# Designing an antibody Fv against a P-II protein

A glutamate sits in a loop just beyond a helix, offering a binder both a negative charge and a short stretch of carbon to lean against. It belongs to our target, a putative nitrogen regulatory protein P-II from Thermotogae. All structures and binding effects here are computed from modelled interfaces, not measured.

Target: MSDVCAIIAIVERGRAEEIVKAARAAGARGATVSFGRGTSDNEIKKFLHINVESSKEIILILTKRSDLDGIFQAVVDSGKLEEEGKGIAFVLDVPKMVGRL

Starting Fv: VH: QVHLVQSGSELKKPGASVKVSCKASGYSITNQFIKWVRQAPGQGLEWMGWIFGKPGKPAYAQGFTGRFVFSLDTSVDTAFLEISSLKTEDTGIYYCATKQFTPPPNSLRGLEVKIVWGRGTLVTVSS VL: QSVLTQPPSASGTPGQSVNISCSGSSSDFGSAAIYWYQQLPGTAPKLLIYRNSERASGVPDRFSGSKSDTSASLAISGLRSEDEADYYCATLLDSNMYILFGGGTKLTVL

Structure prediction before any mutation:
């Protein structure tokens, strides 16, 4: 089990700033935000045979495992990620890294 | 086996102060949110706010931004609620609580959630 | 949504089922993640249900949660006298991590 973890959150466009603010208040030293497009099935797309894409923001936070729980809770709660359709957050181990946190 | 051990009942007069403690056992409160909830006699649960264990920044719900102060002593894993200038309407049970995400489940619905509550501290304010 | 509405009381007889409702007045209720708490007399609240329908560890499967766009429901089947308690729904109000509680429902087992 590595000492370094990556938190990845995928959220609606415009949500990343608040989530990063909460993560920093919980001890995150920084975050990288990138933009992407999500695709999803929904009743409107299926009914109309239209592919609807939505703008997403992808938040990447590298952290020590000892800081993980607080930062992860801040990300999930500030993003309201337990609500359907608000996004997803997950954690990956980082077994090898070059650079500084 | 996380437990939150709260201090015992307090009987106070209006105008006094009280400091309720919430000690984490089997768990470090560094990097954790400690939440506070009030329950007046015969009433429901009322959100007061939270404090984060590093750097100890509090957040207060509307109505709790004055006489109510959250603090931490991470060296003894203890959170505190201090209420100054006590009023009779401050009478109630004060709970601390923490939220935990547990190890990955076997489902795609995400991590399991635990909420750990202290037993509550009764604060009685009467003349 | 600024209010979660629960009936102030509910009742049932041992062995039957009861539902306790929780509703919000705003259009945001459809996406809300509802938690349910049980508070036995003289004790702290205990988490029963999180994220609308997930049972907390150690909670018997006779407790179940469901959610529609306009309401959430806690169902208790096989009602027992020890289920007599206050029940609260709750949800995360905003990005400042504030919790909104329902007013609570007192369940009487007759």
């Amino acid at each position: 089990m590595s000492d370094v973890c990556a938190i990845i959150a995928i959220v609606e466009r415009g949500r990343a700033e608040e989530i990063v603010k909460a993560a920093r208040a919980a001890g995150a030293r920084g975050a990288t935000v990138s933009f992407g497009r999500g695709t999803s099935d929904n009743e409107i797309k299926k009914f109309l045979h239209i592919n609807v894409e939505s703008s997403k923001e992808i938040i990447l936070i590298l952290t020590k495992r000892s800081d993980l729980d607080g930062i992860f809770q801040a990300v999930v709660d500030s993003g309201k990620l337990e609500e359907e359709g608000k996004g997803i957050a997950f954690v990956l181990d980082v077994p090898k890294m070059v650079g500084r946190l | 086996q996380v437990h939150l051990v709260q201090s015992g009942s307090e009987l106070k007069k209006p105008g006094a102060s009280v400091k309720v403690s919430c000690k984490a056992s089997g768990y470090s409160i560094t990097n954790q949110f400690i939440k506070w909830v009030r329950q007046a006699p015969g009433q429901g649960l009322e959100w007061m706010g939270w404090i984060f264990g590093k750097p100890g920044k509090p957040a207060y719900a509307q109505g709790f931004t004055g006489r109510f102060v959250f603090s931490l002593d991470t060296s003894v894993d203890t959170a505190f609620l201090e209420i100054s200038s006590l009023k009779t309407e401050d009478t109630g049970i004060y709970y601390c609580a923490t939220k935990q995400f547990t190890p990955p489940p076997n489902s795609l619905r995400g991590l399991e959630v635990k909420i750990v509550w202290g037993r509550g501290t009764l604060v009685t304010v009467s003349s | 949504q600024s209010v979660l509405t629960q009936p102030p009381s509910a009742s049932g007889t041992p062995g039957q089922s009861v539902n306790i409702s929780c509703s919000g007045s705003s259009s945001d209720f459809g996406s809300a993640a509802i938690y349910w708490y049980q508070q036995l007399p003289g004790t702290a609240p205990k988490l029963l249900i999180y994220r609308n329908s997930e049972r907390a560890s150690g909670v018997p499967d006779r407790f179940s949660g469901s959610k529609s766009d306009t309401s959430a429901s806690l169902a208790i089947s096989g009602l027992r006298s020890e289920d007599e308690a206050d029940y609260y729904c709750a949800t995360l109000l905003d990005s400042n991590m504030y919790i909104l509680f329902g007013g609570g429902t007192k369940l009487t087992v007759l």

Numbering runs sequentially along each chain. Binder residues are marked VH or VL, and unmarked residues are the target's.

The glutamate is Glu82, initially met by VH Lys99 and VL Ala33, Tyr35 and Arg51. Along the preceding helix, VH Phe33, Phe52 and Phe101 cover a surface running from Gly70 to Val76. Each variant is made from, and compared with, the best design so far.

## VH F33S/K54R

With F33S/K54R, predicted binding suffers greatly. VH Phe33 lies against Gln73 and Ala74, whereas VH Lys54 only grazes Ala25 and Ala26. The variant cannot be placed reliably, so its contacts are unknown. Losing the ring is the likelier cause, since serine covers little surface.

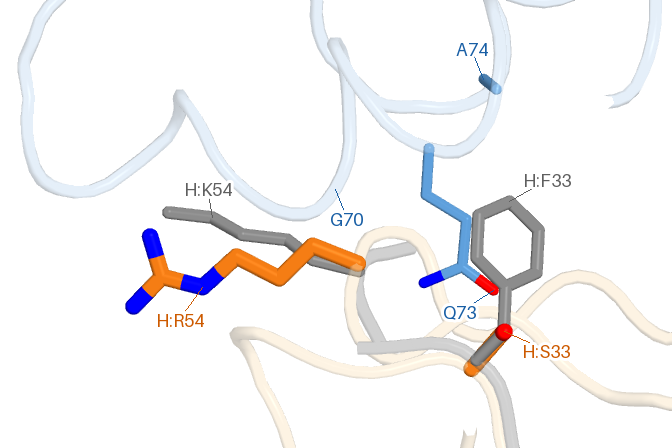
VH F33S/K54R overlaid on the earlier pose, with old side chains gray, new ones orange, and target Gly70, Gln73 and Ala74 blue. Throughout, dashed lines are the polar contacts of just the one model drawn; the description keeps to bonds found in a majority of the models.

## VH K35R and VL L92I

Computed for this pair: tighter binding. In CDR-H1, VH Arg35 keeps the lysine's hydrogen bond to Gln73 and adds a salt bridge to Asp77, plausibly through its longer reach. VL Ile92, like the leucine, rests against Asp77 and Lys80. Neither mutation is isolated, and both are carried forward.

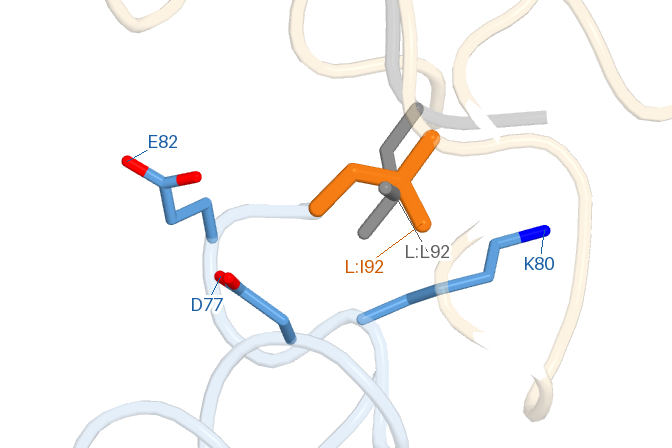
VL L92I beside Asp77, Lys80 and Glu82.

## VH F33T/F52Y and VL A33P

What this variant does to predicted binding is reduce it sharply. VH Phe33 and Phe52 both touch Ala26, and VL Ala33 nestles against Glu82 and Glu83. No dependable pose emerges. Threonine may leave a gap, while the added hydroxyl or the proline may fit poorly.

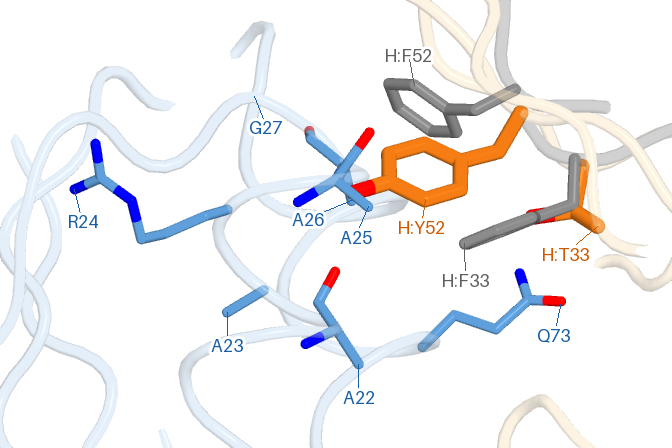
VH F33T/F52Y overlaid on the earlier pose, near Ala22 through Gly27 and Gln73.

## VH F33K/K99V and VL Y35R

Here modelled binding suffers badly, and the arrangement is uncertain. Valine cannot reproduce VH Lys99's salt bridges to Asp77 and Glu82. VH Phe33's ring goes too, as does VL Tyr35, which hydrogen-bonds to Glu82. Positive charge added elsewhere apparently does not compensate.

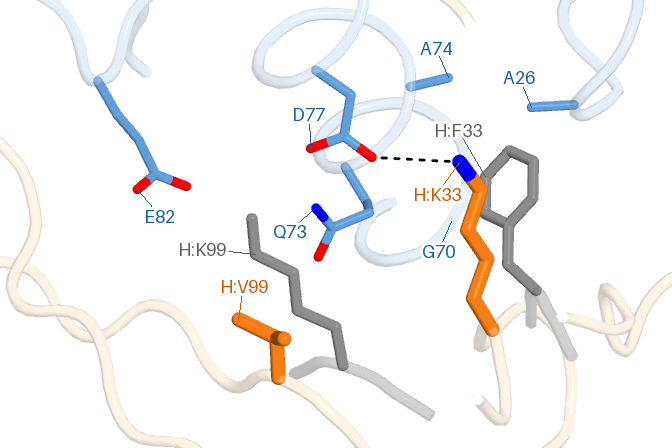
VH F33K/K99V with Ala26, Gln73, Ala74, Asp77 and Glu82.

## VH F101Y/G110P and VL S31T

The calculation for this trio gives tighter binding. In CDR-H3, VH Tyr101 keeps the phenylalanine's contacts with Phe72, Gln73 and Val76, and adds hydrogen bonds to Asp77 and Glu82. Tyrosine suits a greasy patch edged by acids, so it probably contributes. VL Thr31 preserves a hydrogen bond to Glu83, and VH position 110 makes no lasting contact either way. All three are kept.

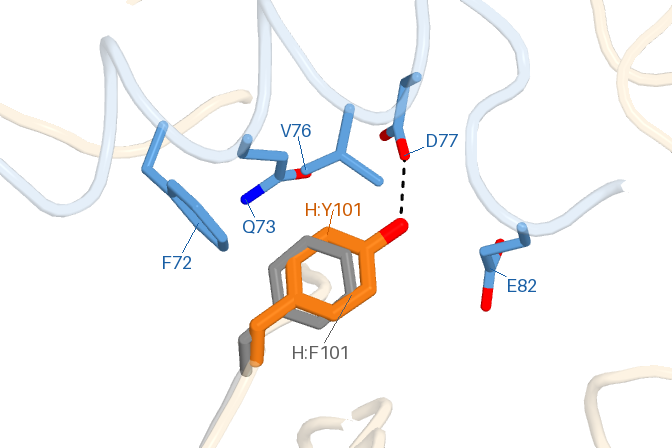
VH F101Y among Phe72, Gln73, Val76, Asp77 and Glu82.

## VH K99S and VL M97Y

This pair is predicted to reduce binding greatly. Serine gives up VH Lys99's charge pairing with Asp77 and Glu82, and a rigid ring replaces flexible VL Met97 against Asp77 and Ser78. With no trustworthy pose, either could be responsible.

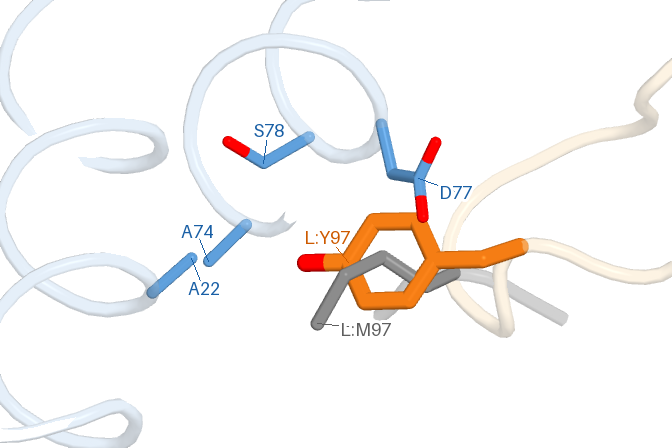
VL M97Y near Ala22, Ala74, Asp77 and Ser78.

## VL R51G/M97Y

With R51G/M97Y, expected binding suffers severely, and placement is again unresolved. Glycine removes the CDR-L2 salt bridge from VL Arg51 to Glu82. The recurring VL Tyr97 may crowd the helix, but both its appearances coincide with a lost positive charge.

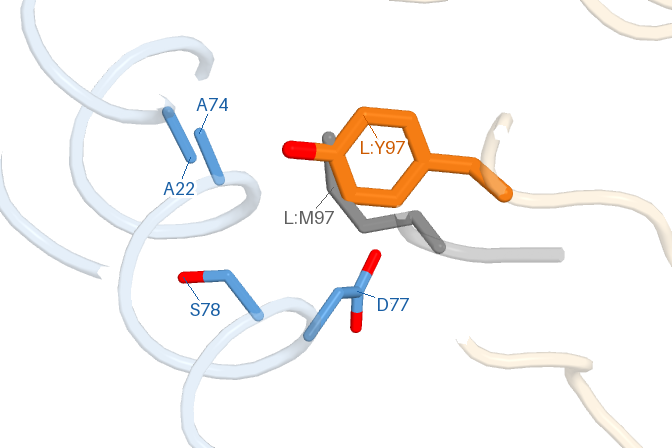
VL M97Y with Ala22, Ala74, Asp77 and Ser78.

## VH R35K/T102L

Computed for R35K/T102L: about the same binding. VH Lys35 holds Gln73 but loses the bridge to Asp77, and VH Asn31 gains a hydrogen bond to Asp67. VH position 102 has no steady contact before or after. The arginine's bridge therefore seems dispensable here. The best design so far stands, retaining VH Arg35.

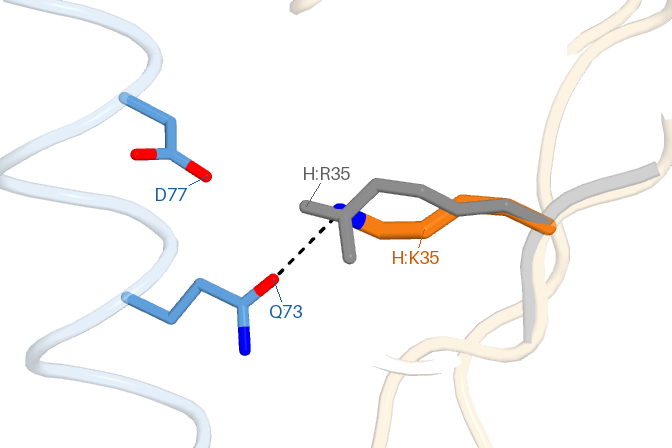
VH R35K beside Gln73 and Asp77.

## VH F52L/Y101L and VL D94I

The predicted effect of this variant is to reduce binding steeply. Leucine cannot supply VH Tyr101's hydrogen bonds, and may cover Ala26 and Gly70 less well than VH Phe52. VL Asp94 only brushes Asp77 and Lys80. The lost rings are the natural suspects, though no firm pose confirms this.

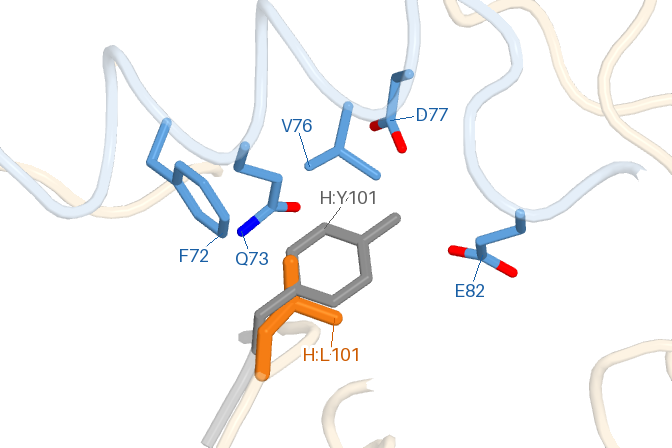
VH Y101L among Phe72, Gln73, Val76, Asp77 and Glu82.

## VL A33N/I92G/L93Q

For these mutations, modelled binding suffers heavily, and no pose is convincing. Asparagine may crowd VL Ala33's place by Glu82 and Glu83, and glycine removes VL Ile92's packing against Asp77 and Lys80. VL Leu93 bonds to Lys80 through its backbone, which glutamine could in principle also do.

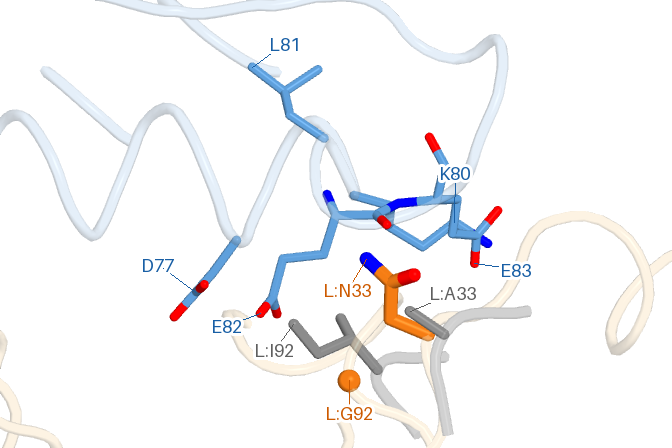
VL A33N/I92G overlaid on the earlier pose, near Asp77 and Lys80 through Glu83.

## VH R35H and VL R51Q/S95N

The prediction for this set: much weaker binding. The arginines that pair with Asp77 and Glu82 become shorter, largely neutral residues, and VL Ser95 changes beside Glu18. The variant's contacts are unresolved, but lost charge complementarity is a reasonable inference.

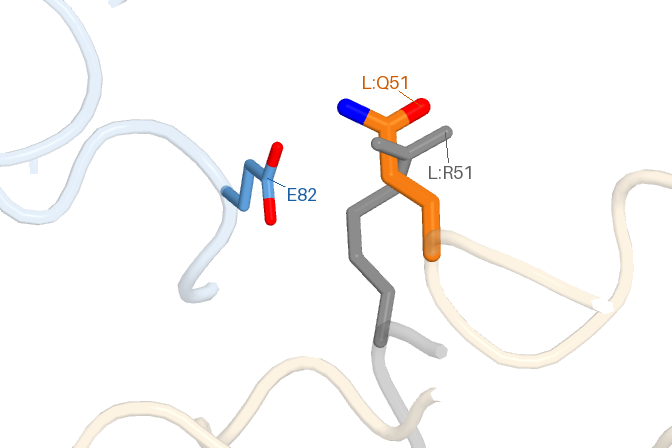
VL R51Q beside Glu82.

## VH R35L/F52A and VL S95I

What this combination does to computed binding is reduce it drastically. Leucine cannot replace VH Arg35's polar links to Gln73 and Asp77, alanine probably uncovers Ala26 and Gly70, and VL Ile95 adds bulk where serine met Glu18. Without a reliable pose, these effects cannot be separated.

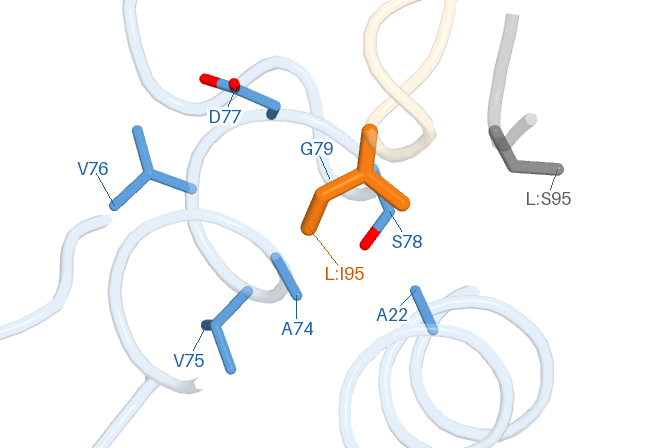
VL S95I overlaid on the earlier pose, near Ala22 and Ala74 through Gly79.

## VH F33Y/F52L and VL S95P

With this trio, predicted binding suffers greatly, although the contacts remain readable. VH Tyr33 keeps Gln73 and Ala74 but trades Ala26 for Gly70. VH Leu52 retains only Ala26, and VL Pro95 leaves Glu18. VL Asp94 gains a bridge to Arg15 but approaches the like-charged Glu18, while VH Tyr101 loses its hydrogen bond to Glu82. Modest substitutions seem to unsettle distant contacts.

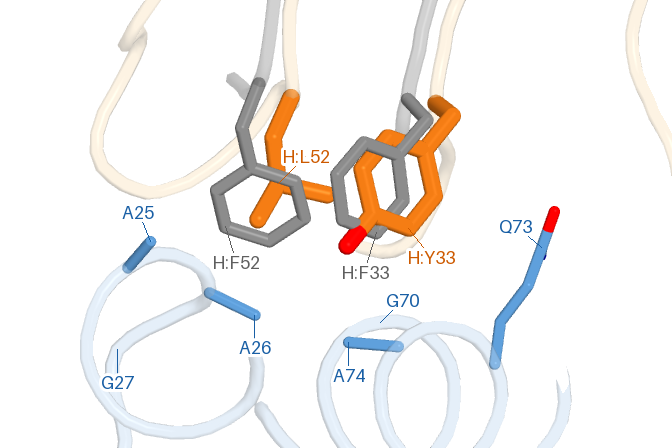
VH F33Y/F52L with Ala25, Ala26, Gly70, Gln73 and Ala74.

## VH K54M/Y101N and VL R51K

Computed for this variant: far weaker binding, with no clear pose. Methionine forfeits the salt bridge that VH Lys54 now makes to Asp67. Asparagine is probably too short to span VH Tyr101's patch. VL Lys51 keeps its charge but may meet Glu82 differently.

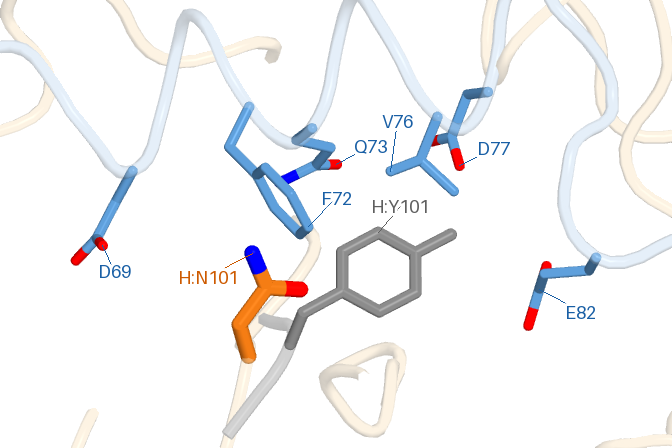
VH Y101N overlaid on the earlier pose, near Phe72, Gln73, Val76, Asp77 and Glu82.

## VH N31Y/R35S and VL Y35N

These mutations are expected to reduce binding greatly, and leave the placement in doubt. Tyrosine is bulky where VH Asn31 hydrogen-bonds to the Ser66 backbone. The shorter VH Ser35 may fall short of Gln73 and Asp77, as may VL Asn35 of Glu82.

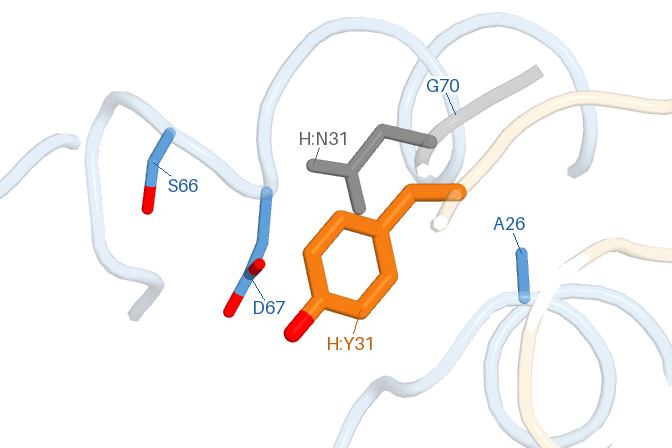
VH N31Y overlaid on the earlier pose, near Ala26, Ser66, Asp67 and Gly70.

## VH Q32L and VL G30A/Y98N

With these mutations, predicted binding improves. None of the positions holds a steady target contact, before or after. Elsewhere, VH Tyr27 gains a hydrogen bond to Asp69, and VL Thr31 to Lys86. The CDR loops may settle differently, but the contacts do not reveal which mutation matters. All three are kept.

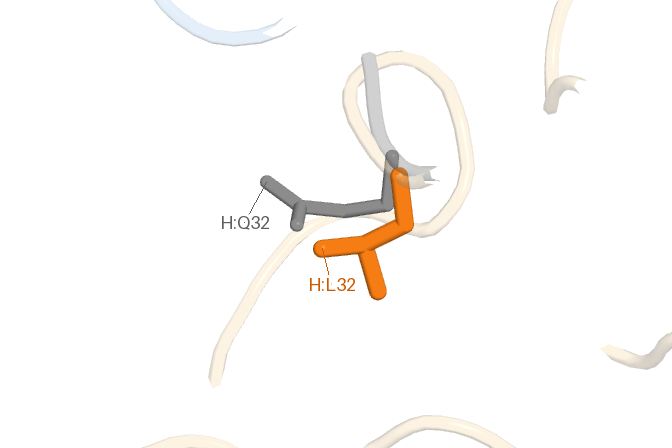
VH Q32L, with no target residue near enough to draw.

## The resulting design

This last variant is the overall best, with a confidently modelled interface and far better predicted binding than the start. It carries VH Q32L/K35R/F101Y/G110P and VL G30A/S31T/L92I/Y98N.

Final Fv: VH: QVHLVQSGSELKKPGASVKVSCKASGYSITNLFIRWVRQAPGQGLEWMGWIFGKPGKPAYAQGFTGRFVFSLDTSVDTAFLEISSLKTEDTGIYYCATKQYTPPPNSLRPLEVKIVWGRGTLVTVSS VL: QSVLTQPPSASGTPGQSVNISCSGSSSDFATAAIYWYQQLPGTAPKLLIYRNSERASGVPDRFSGSKSDTSASLAISGLRSEDEADYYCATILDSNMNILFGGGTKLTVL

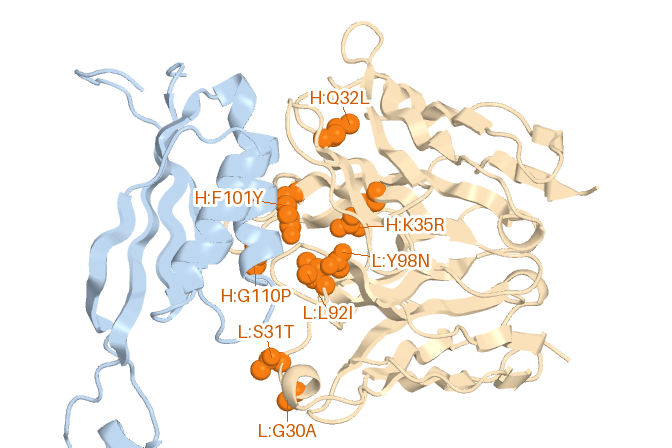
The final complex, target pale blue and binder pale orange, with side chains that differ from the start as orange spheres.

## What this target wants

Because mutations always come in groups, these preferences are inferences. The predictions favor positive and hydrogen-bonding side chains around Asp77 and Glu82: lysine at VH 99, arginine at VL 51 and tyrosine at VL 35. Tyrosine at VH 101 links these acids to the patch at Phe72, Gln73 and Val76. At VH 35, arginine and lysine both appear acceptable, although Arg35 is not among the final model's steady contacts.

They also favor phenylalanines at VH 33 and 52 over the small residues Ala26, Gly70 and Ala74. On the VL side, they favor a small residue at 33, a branched aliphatic at 92, methionine at 97 and a hydroxyl at 31 facing Glu83.

The changes to avoid are shrinking the contacting aromatics, neutralizing the charges that face the acids, and probably adding bulk at VL 33 or 97. Modest changes that preserve existing contacts, and changes just outside the interface, fare best in the predictions.